The nanobody covers a β-strand of the small ubiquitin-related modifier (SUMO) from Dendrobium, the helix beside it and the loop that joins them. This surface mixes hydrophobic side chains with charged ones and offers exposed backbone for hydrogen bonding.

Target sequence: MASTSSKQDKGKSKKRKGEEIISLKVKSKDGEGEEIIYRVNATSKINELKKDYSNYQSFPINSIDFFFNGREIRDEDTPEQLKMKDGDEIEALIQ

Starting nanobody: QVQLQESGGGLVQAGGSLRLSCTTSGRTDSIDYMSWFRQAPGEEREFVGAISWSGDSTDYADSVKGRFTISRDNAKNTFYLQMNSLKTEDTAVYYCAAARLLASPRIIAYPYWGQGTQVTVSS

Modelled complex:
Amino acid sequence: MASTSSKQDKGKSKKRKGEEIISLKVKSKDGEGEEIIYRVNATSKINELKKDYSNYQSFPINSIDFFFNGREIRDEDTPEQLKMKDGDEIEALIQ
Amino acid sequence: QVQLQESGGGLVQAGGSLRLSCTTSGRTDSIDYMSWFRQAPGEEREFVGAISWSGDSTDYADSVKGRFTISRDNAKNTFYLQMNSLKTEDTAVYYCAAARLLASPRIIAYPYWGQGTQVTVSS
């Protein structure tokens, strides 16, 4: 069995808090449309995901509402403002 | 639509190497990156690395830097994950994913996924 040393990785790590990319899953409440995973910066506007999701799914953008933990996501909301974490889900309601 | 098929998974001893393939078919004109993810039991899918569609640029998770290399075979629409110096914590189902970069910077969409291939690293 090979032994591993307890070496600390001391290089110029590029990992910085607040610059991490998180993964958010957008899924439909009613099974309409596909699930899409988005990798986003915490300061990205979630409305950009709504634009992409609506365009990709061929739904009009005004027919889609996004929800996080039961609360409607507004156009200017960001993951940081809503305290989203890696792996969180956005529910899309398509009408 | 693009379809993705992984292959090359299997059982390998720690310290060994394994090469995974991801074959693409269908429409690829909207793909900006090909990416590898992995998922251990009870875990969320974890980003492993990505290569630009042109092959000019790569990015890797810190946990695999220096051990894993992503490449492209332009003649066959195939992308590879070369895994060297494998560790037991690399055991997972490996997925390839086709990604689209949104016009707004720093947002990457992953609408297309393969079905996964199992990699098991024994000690």
């Amino acid at each position: 069995m090979a032994s591993t040393s307890s070496k600390q990785d001391k290089g110029k790590s590029k990992k910085r808090k607040g610059e991490e990319i998180i993964s958010l899953k957008v899924k439909s409440k009613d099974g309409e449309g596909e699930e899409i995973i988005y990798r986003v910066n915490a300061t990205s506007k979630i409305n950009e995901l709504k634009k992409d999701y609506s365009n990709y799914q061929s739904f009009p953008i005004n027919s889609i509402d996004f929800f996080f933990n039961g609360r409607e996501i507004r156009d200017e909301d960001t993951p940081e403002q809503l305290k989203m974490k890696d792996g969180d889900e956005i529910e899309a309601l398509i009408q | 639509q693009v379809q993705l098929q992984e292959s090359g998974g299997g059982l390998v001893q720690a310290g060994g190497s394994l090469r995974l393939s991801c074959t693409t078919s269908g429409r690829t004109d909207s793909i900006d990156y090909m990416s590898w993810f992995r998922q251990a039991p009870g875990e969320e899918r974890e980003f492993v690395g990505a290569i630009s569609w042109s092959g000019d640029s790569t990015d890797y998770a810190d946990s695999v830097k220096g051990r894993f290399t992503i490449s492209r075979d332009n003649a066959k629409n195939t992308f590879y994950l070369q895994m060297n110096s494998l560790k037991t914590e690399d055991t997972a189902v490996y997925y390839c994913a086709a990604a689209r970069l949104l016009a707004s910077p720093r947002i990457i969409a992953y609408p297309y996924w393969g079905q996964g291939t199992q990699v098991t690293v024994s000690s």

The binder's CDR3 runs along the strand, making backbone hydrogen bonds with target Ile37 and Arg39, and extends side chains toward the helix. Residues are numbered sequentially along each chain, without an antibody scheme. The structures, and whether each edit strengthens or weakens binding, are computed predictions that no measurement has confirmed. Each candidate is compared with the parent sequence, the best design up to that point.

## Candidate 1

I107T/I108E/Y110L alters the middle of the interface. Binder Ile107 nestles among target Val40, Ser44, Glu48 and Leu49, while binder Ile108 and Tyr110 pair their backbones with target Arg39 and Ile37, respectively. Predicted binding is much weaker, and no reliable bound arrangement emerges. Lost hydrophobic packing is a plausible cause, but the three effects cannot be separated.

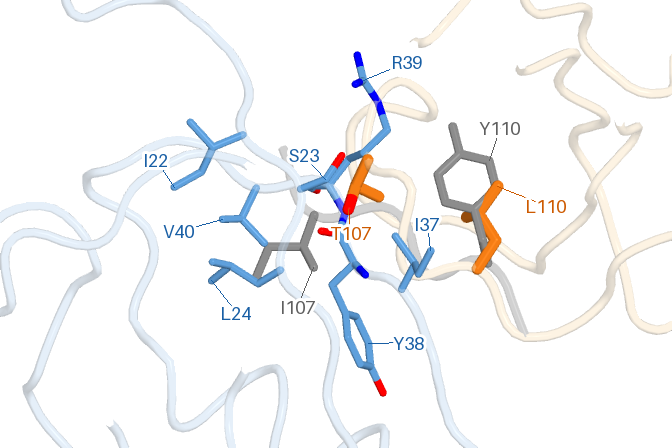
I107T and Y110L on the parent's pose near target Ile37, Arg39 and Val40, with old side chains gray, new ones orange and target residues blue. Dashes in these pictures mark polar contacts in a single prediction; only those that persist from model to model count as bonds in the text.

## Candidate 2

R100V/I107W/P111F replaces the binder's salt bridge to target Asp52, its isoleucine beside target Leu49, and a proline resting on target Ile36 and Tyr56. The edits are predicted to destabilize the complex greatly. The binder's placement becomes uncertain, perhaps because a charge pair disappears just as two large rings crowd the interface.

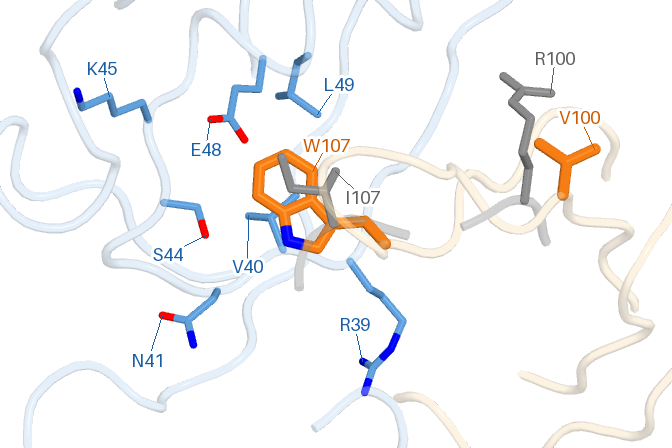
I107W and R100V, shown with target Val40, Ser44, Glu48 and Leu49.

## Candidate 3

In L102K/I108N/A109V, the outgoing leucine touches target Asp52, the isoleucine bonds to the backbone of target Arg39, and the alanine lies against target Tyr38. Predicted binding is far weaker, with no dependable model of the contacts. A branched valine may fit poorly in the alanine's place, although either accompanying edit could be responsible.

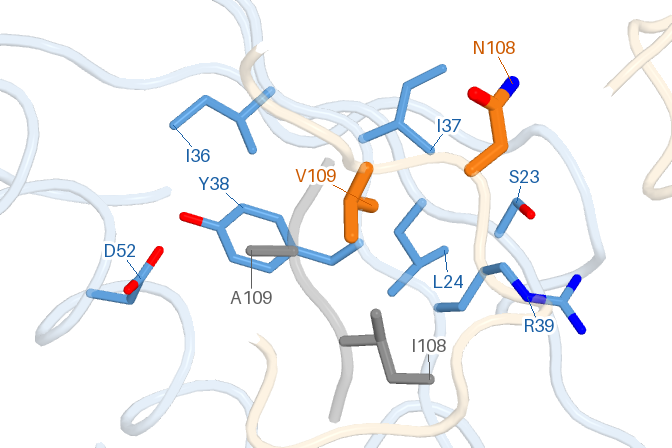
A109V and I108N on the parent's pose, near target Tyr38, Arg39 and Asp52.

## Candidate 4

S104Y enlarges a binder serine that sits against target Glu48. Predicted binding is essentially unchanged, and the parent sequence is kept. The tyrosine finds no lasting partner, but the binder shifts so that its Glu44 forms a salt bridge with target Lys25 and its Arg106 meets target Ile21. These gains may offset the lost contact.

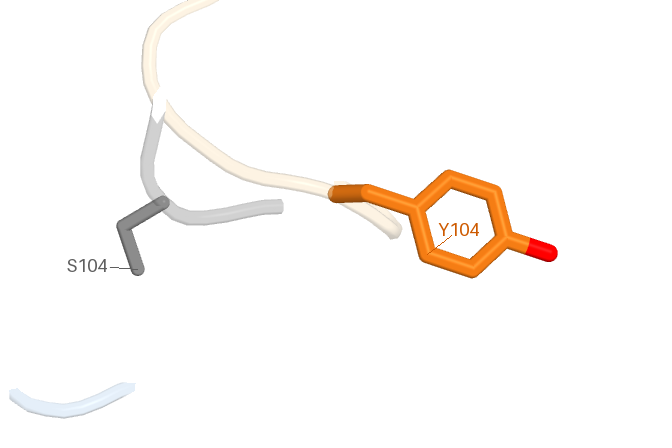
S104Y, with the old binder laid onto the new pose and no target residue near enough to draw.

## Candidate 5

R100M/R106N removes two binder arginines, the first paired with target Asp52 and the second lying along target Asn41. Predicted binding is weaker. Binder Met100 only grazes target Tyr56, and the new asparagine brushes target Arg39, Val40 and Asn41. As the binder moves, its Pro111 leaves target Ile36 and its Tyr112 leaves target Tyr56. Methionine cannot form the salt bridge, which probably contributes.

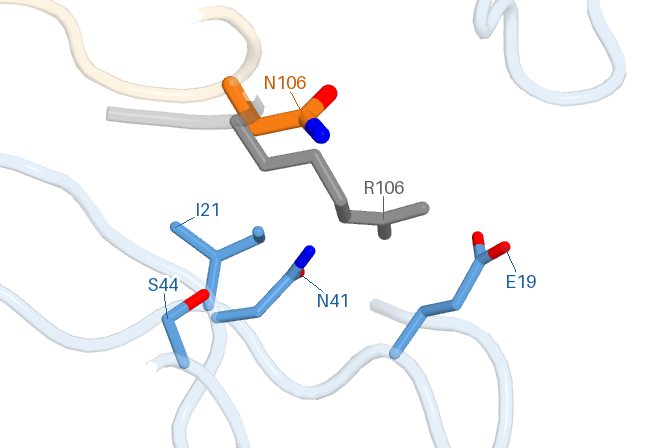
R106N near target Glu19, Ile21, Asn41 and Ser44.

## Candidate 6

I107Q/Y110K puts glutamine where the binder meets target Val40 and Leu49, and lysine where its tyrosine covers target Ile37 and Arg39. The pair is predicted to destabilize the complex severely, leaving its geometry unresolved. Burying an amide among hydrocarbons is likely to be costly, as is bringing a positive charge close to arginine.

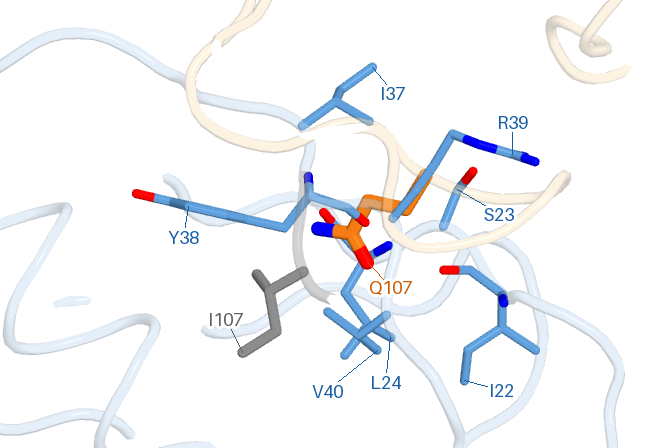
I107Q on the parent's pose, with target Tyr38, Arg39 and Val40.

## Candidate 7

R100H exchanges the binder arginine that pairs with target Asp52 for histidine. Predicted binding stays about the same, and the edit is not carried forward. The histidine hydrogen-bonds to target Asp52 and leans on target Tyr56, while binder Glu44 gains a salt bridge to target Lys25. A hydrogen bond, with this added support, can apparently stand in for the original charge pair.

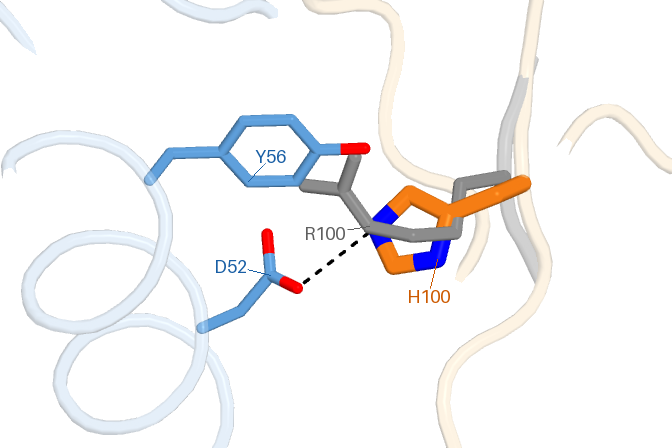
R100H beside target Asp52 and Tyr56.

## Candidate 8

S104N/A109F enlarges two small binder residues that touch target Glu48 and Tyr38, respectively. The result is weaker predicted binding, without a trustworthy bound structure. There may be too little room for a phenyl ring against target Tyr38, though the asparagine could also carry a cost.

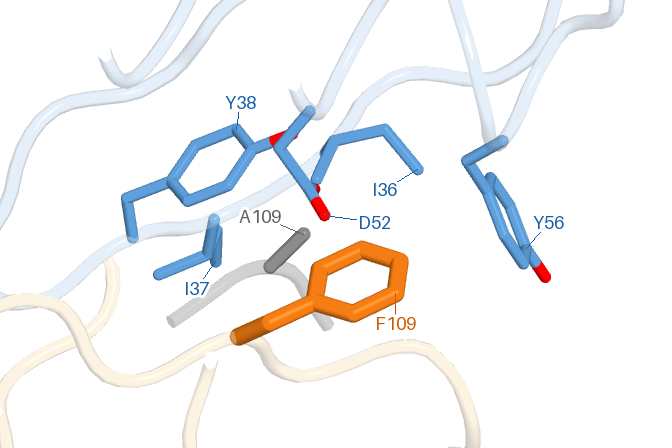
A109F among target Ile36, Tyr38, Asp52 and Tyr56.

## Candidate 9

Y110I changes the binder residue that bonds to the backbone of target Ile37 and lies across that residue and target Arg39. Predicted binding is comparable, so the parent sequence stands. Despite a shift in pose, isoleucine keeps all these contacts. The aromatic ring and its hydroxyl seem dispensable when a hydrophobic, strand-favoring residue takes over.

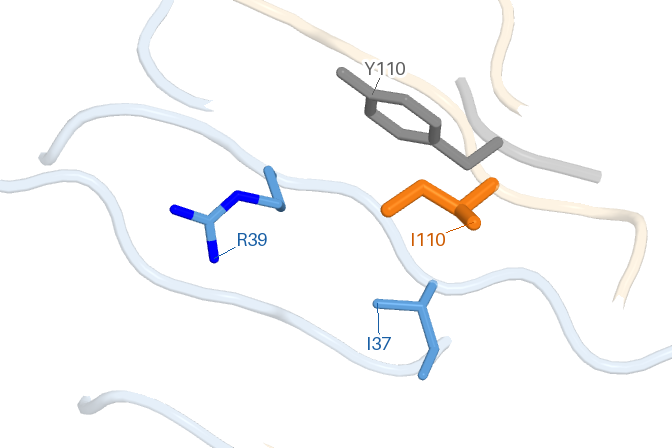
Y110I beside target Ile37 and Arg39.

## Candidate 10

Y110D/Y112L replaces two binder tyrosines, one over target Ile37 and Arg39 and the other against target Tyr56. Predicted binding is much weaker, and the binder cannot be placed with confidence. Aspartate might attract the arginine, but it suits β-strands poorly and offers little hydrophobic surface. Losing the second ring may add to the penalty.

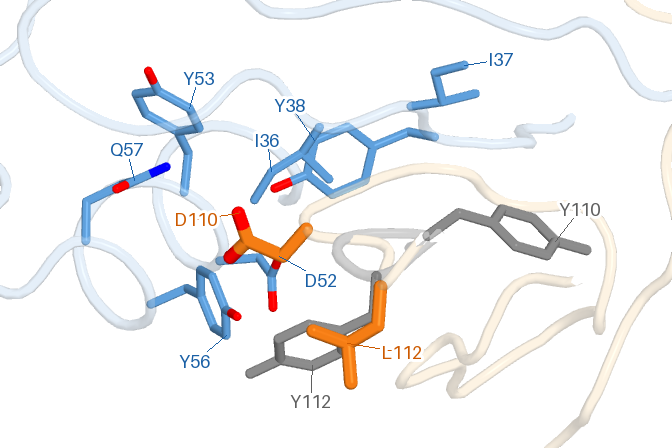
Y110D and Y112L on the parent's pose, near target Ile37, Tyr38 and Tyr56.

## Candidate 11

I107L/Y112R swaps the binder isoleucine facing target Val40 and Leu49 for its isomer, and the tyrosine on target Tyr56 for arginine. Together they are predicted to destabilize the complex sharply, and no clear binding mode remains. The hydrophobic site may be sensitive to branching, or the new charge may be poorly tolerated.

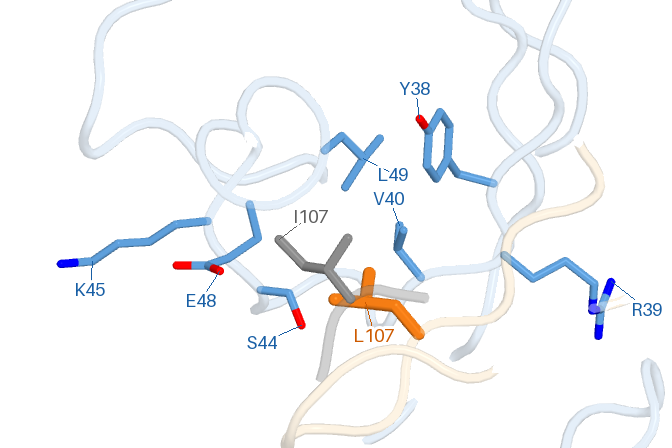
I107L among target Tyr38, Val40, Glu48 and Leu49.

## Candidate 12

A103R/R106G/I108L edits a binder alanine with no lasting contact, the arginine along target Asn41, and the isoleucine paired with target Arg39. Predicted binding is weaker, and the new contacts are uncertain. Glycine removes a contacting side chain and may loosen the loop, but its effect is not isolated.

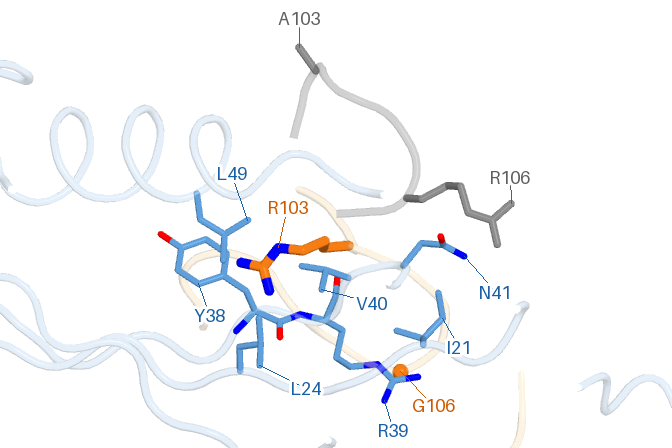
A103R and R106G on the parent's pose, with target Ile21, Val40 and Asn41.

## Candidate 13

D56G/A103G/I108L introduces glycine at two binder positions that lack steady contacts, in CDR2 and CDR3, and again places leucine opposite target Arg39. Predicted binding is stronger, and this becomes the parent sequence. The pose shifts, binder Leu108 keeps the backbone hydrogen bond, and neither glycine engages the target. The contacts do not explain the gain, although altered loop geometry might.

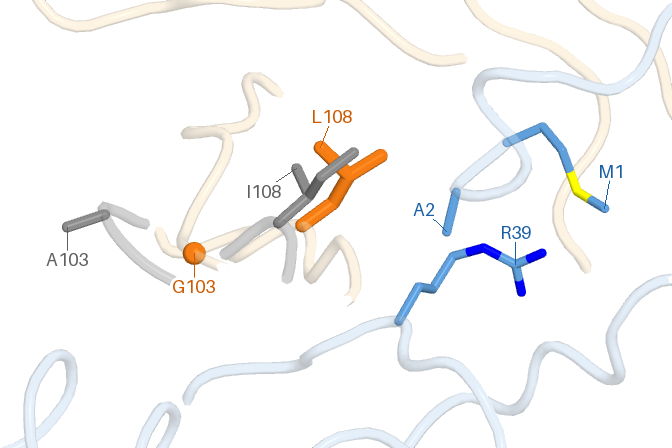
I108L and A103G, shown with target Met1, Ala2 and Arg39.

## Candidate 14

I107T/Y110L changes the binder isoleucine against target Val40 and Leu49 and the tyrosine over target Ile37 and Arg39. Predicted binding is far weaker, with no settled arrangement. The pair is thus unfavorable even without the glutamate of candidate 1. Since binder position 110 accepts isoleucine, suspicion falls on the smaller, polar threonine, though the leucine is untested alone.

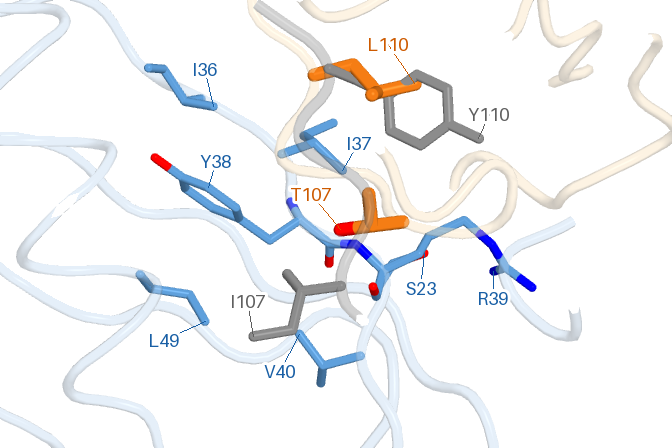
I107T and Y110L on the parent's pose, near target Ile37, Arg39, Val40 and Leu49.

## Candidate 15

L102G removes a binder side chain that, in the current parent sequence, touches target Tyr38 and Asp52. The edit is predicted to stabilize the complex and is carried forward. Glycine only skims target Asp52, while binder Ile107 loses contact with target Ser44 and binder Tyr112 with target Tyr56. These losses do not explain the gain. Possibly the loop relaxes, or the aspartate benefits from losing a nonpolar neighbor.

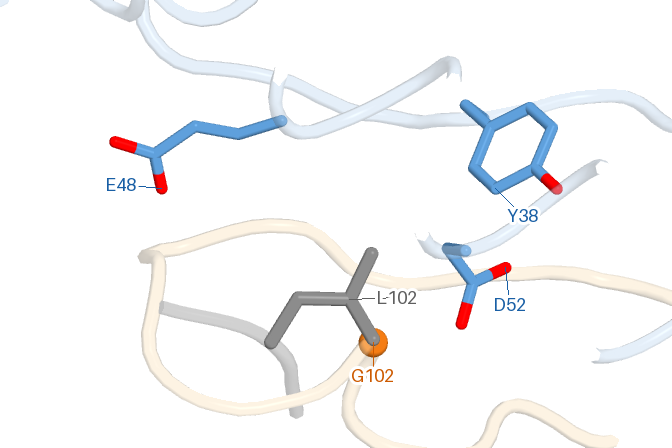
L102G near target Tyr38, Glu48 and Asp52.

## Candidate 16

R100N shortens and neutralizes the binder's salt-bridge partner for target Asp52. Predicted binding is much weaker. Asparagine makes no persistent contact with the target. Histidine managed a hydrogen bond here in an earlier parent, so polarity appears useful only if the side chain can reach the aspartate.

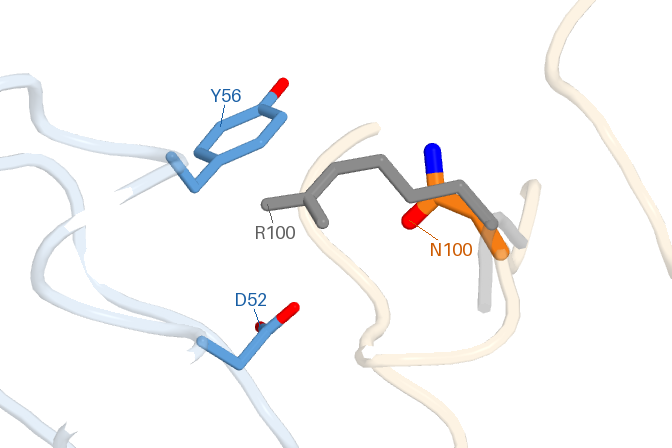
R100N, shown with target Asp52 and Tyr56.

## Candidate 17

Y33E/M34I changes two residues of the binder's CDR1, neither in steady contact with the target. The edits are predicted to stabilize the complex, and both enter the parent sequence. Binder Glu33 forms a salt bridge with target Arg39, as does binder Asp59 in the shifted pose, while binder Ile34 has no steady partner. Binder Phe37 moves from target Arg39 to Ile37, binder Arg106 settles against target Asn41, and binder Glu44 leaves target Gly87. Charge pairing around the arginine is the likeliest reason, although M34I may contribute indirectly.

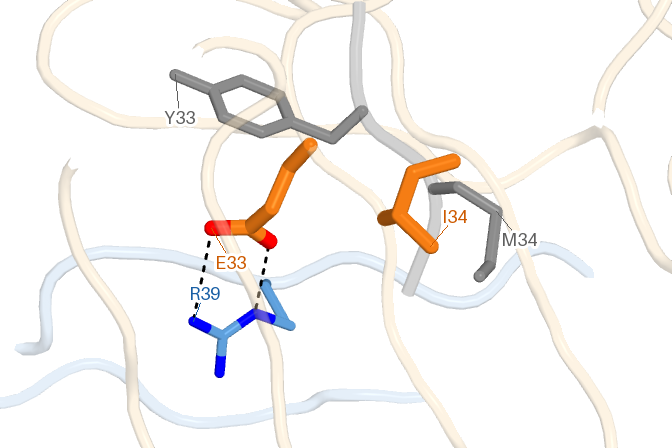
Y33E and M34I, shown with target Arg39.

## Candidate 18

E33W/P105Y/R106S replaces the binder glutamate paired with target Arg39, a proline whose backbone bonds to target Ser44, and the arginine that holds target Asn41 through packing and a backbone hydrogen bond. Predicted binding is far weaker, and no convincing complex results. Losing the salt bridge and proline's restraint on the loop could both matter.

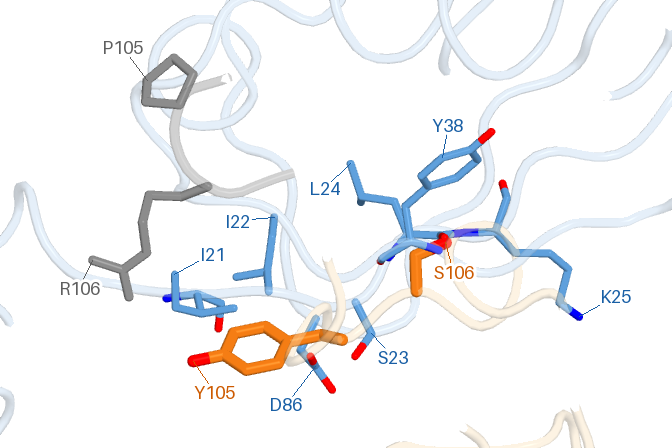
R106S and P105Y on the parent's pose, with target Ile21, Ser23, Lys25 and Tyr38.

## Candidate 19

S104N/L108I alters a binder serine in light contact with target Glu48 and restores isoleucine opposite target Arg39. The combination is predicted to destabilize the complex greatly. Both positions keep their contacts, but the binder shifts, its Glu33 loses the salt bridge to target Arg39, and its Ile107 parts from target Ser44. Modest edits can apparently misalign interactions elsewhere, though which one does so here is unresolved.

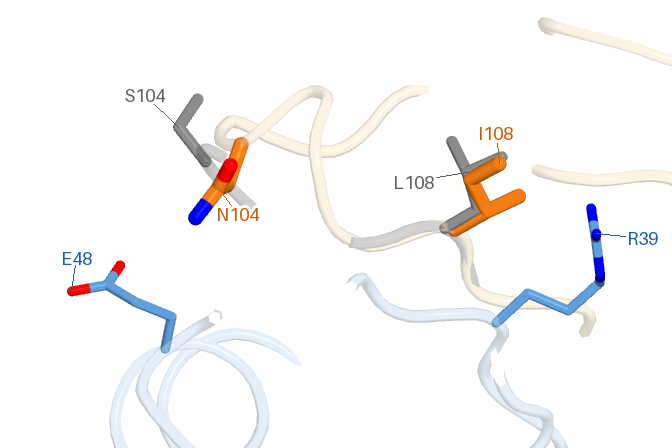
L108I and S104N near target Arg39 and Glu48.

## What the predictions favor

The best design is candidate 17, which carries Y33E/M34I/D56G/L102G/A103G/I108L. Its predicted binding is much stronger than that of the starting nanobody, and its interface is modelled with confidence.

Final sequence: QVQLQESGGGLVQAGGSLRLSCTTSGRTDSIDEISWFRQAPGEEREFVGAISWSGGSTDYADSVKGRFTISRDNAKNTFYLQMNSLKTEDTAVYYCAAARLGGSPRILAYPYWGQGTQVTVSS

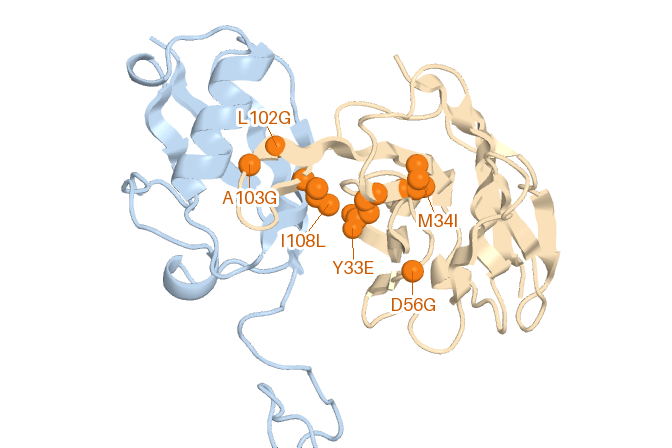
The whole final complex, with the target pale blue, the binder pale orange and side chains that differ from the start as orange spheres.

The predictions favor a CDR3 that pairs with the target's strand, joining the backbones of binder positions 106, 108 and 110 to target Asn41, Arg39 and Ile37. Hydrophobic side chains support this pairing. Binder Ile107 fits among target Tyr38, Val40 and Leu49, the small binder Ala109 lies on target Tyr38, and tyrosine or isoleucine serves at binder position 110. The binder's Phe37, Phe47 and Trp113 cover target Ile37 and Arg39, and its Pro111 meets target Tyr56.

Around this core, the predictions favor complementary charges: acids at binder positions 33 and 59 for target Arg39, binder Glu44 for target Lys25, and a donor at binder position 100 that reaches target Asp52, such as arginine or histidine. Glycine is preferred to leucine at binder position 102, whereas the other retained edits are supported only in combination.

The predictions disfavor losing the polar contact with target Asp52. Combinations that replace binder Ile107, enlarge binder Ala109, or put a charge at binder position 110 or asparagine at 104 also fare consistently poorly, although none of these changes is examined alone.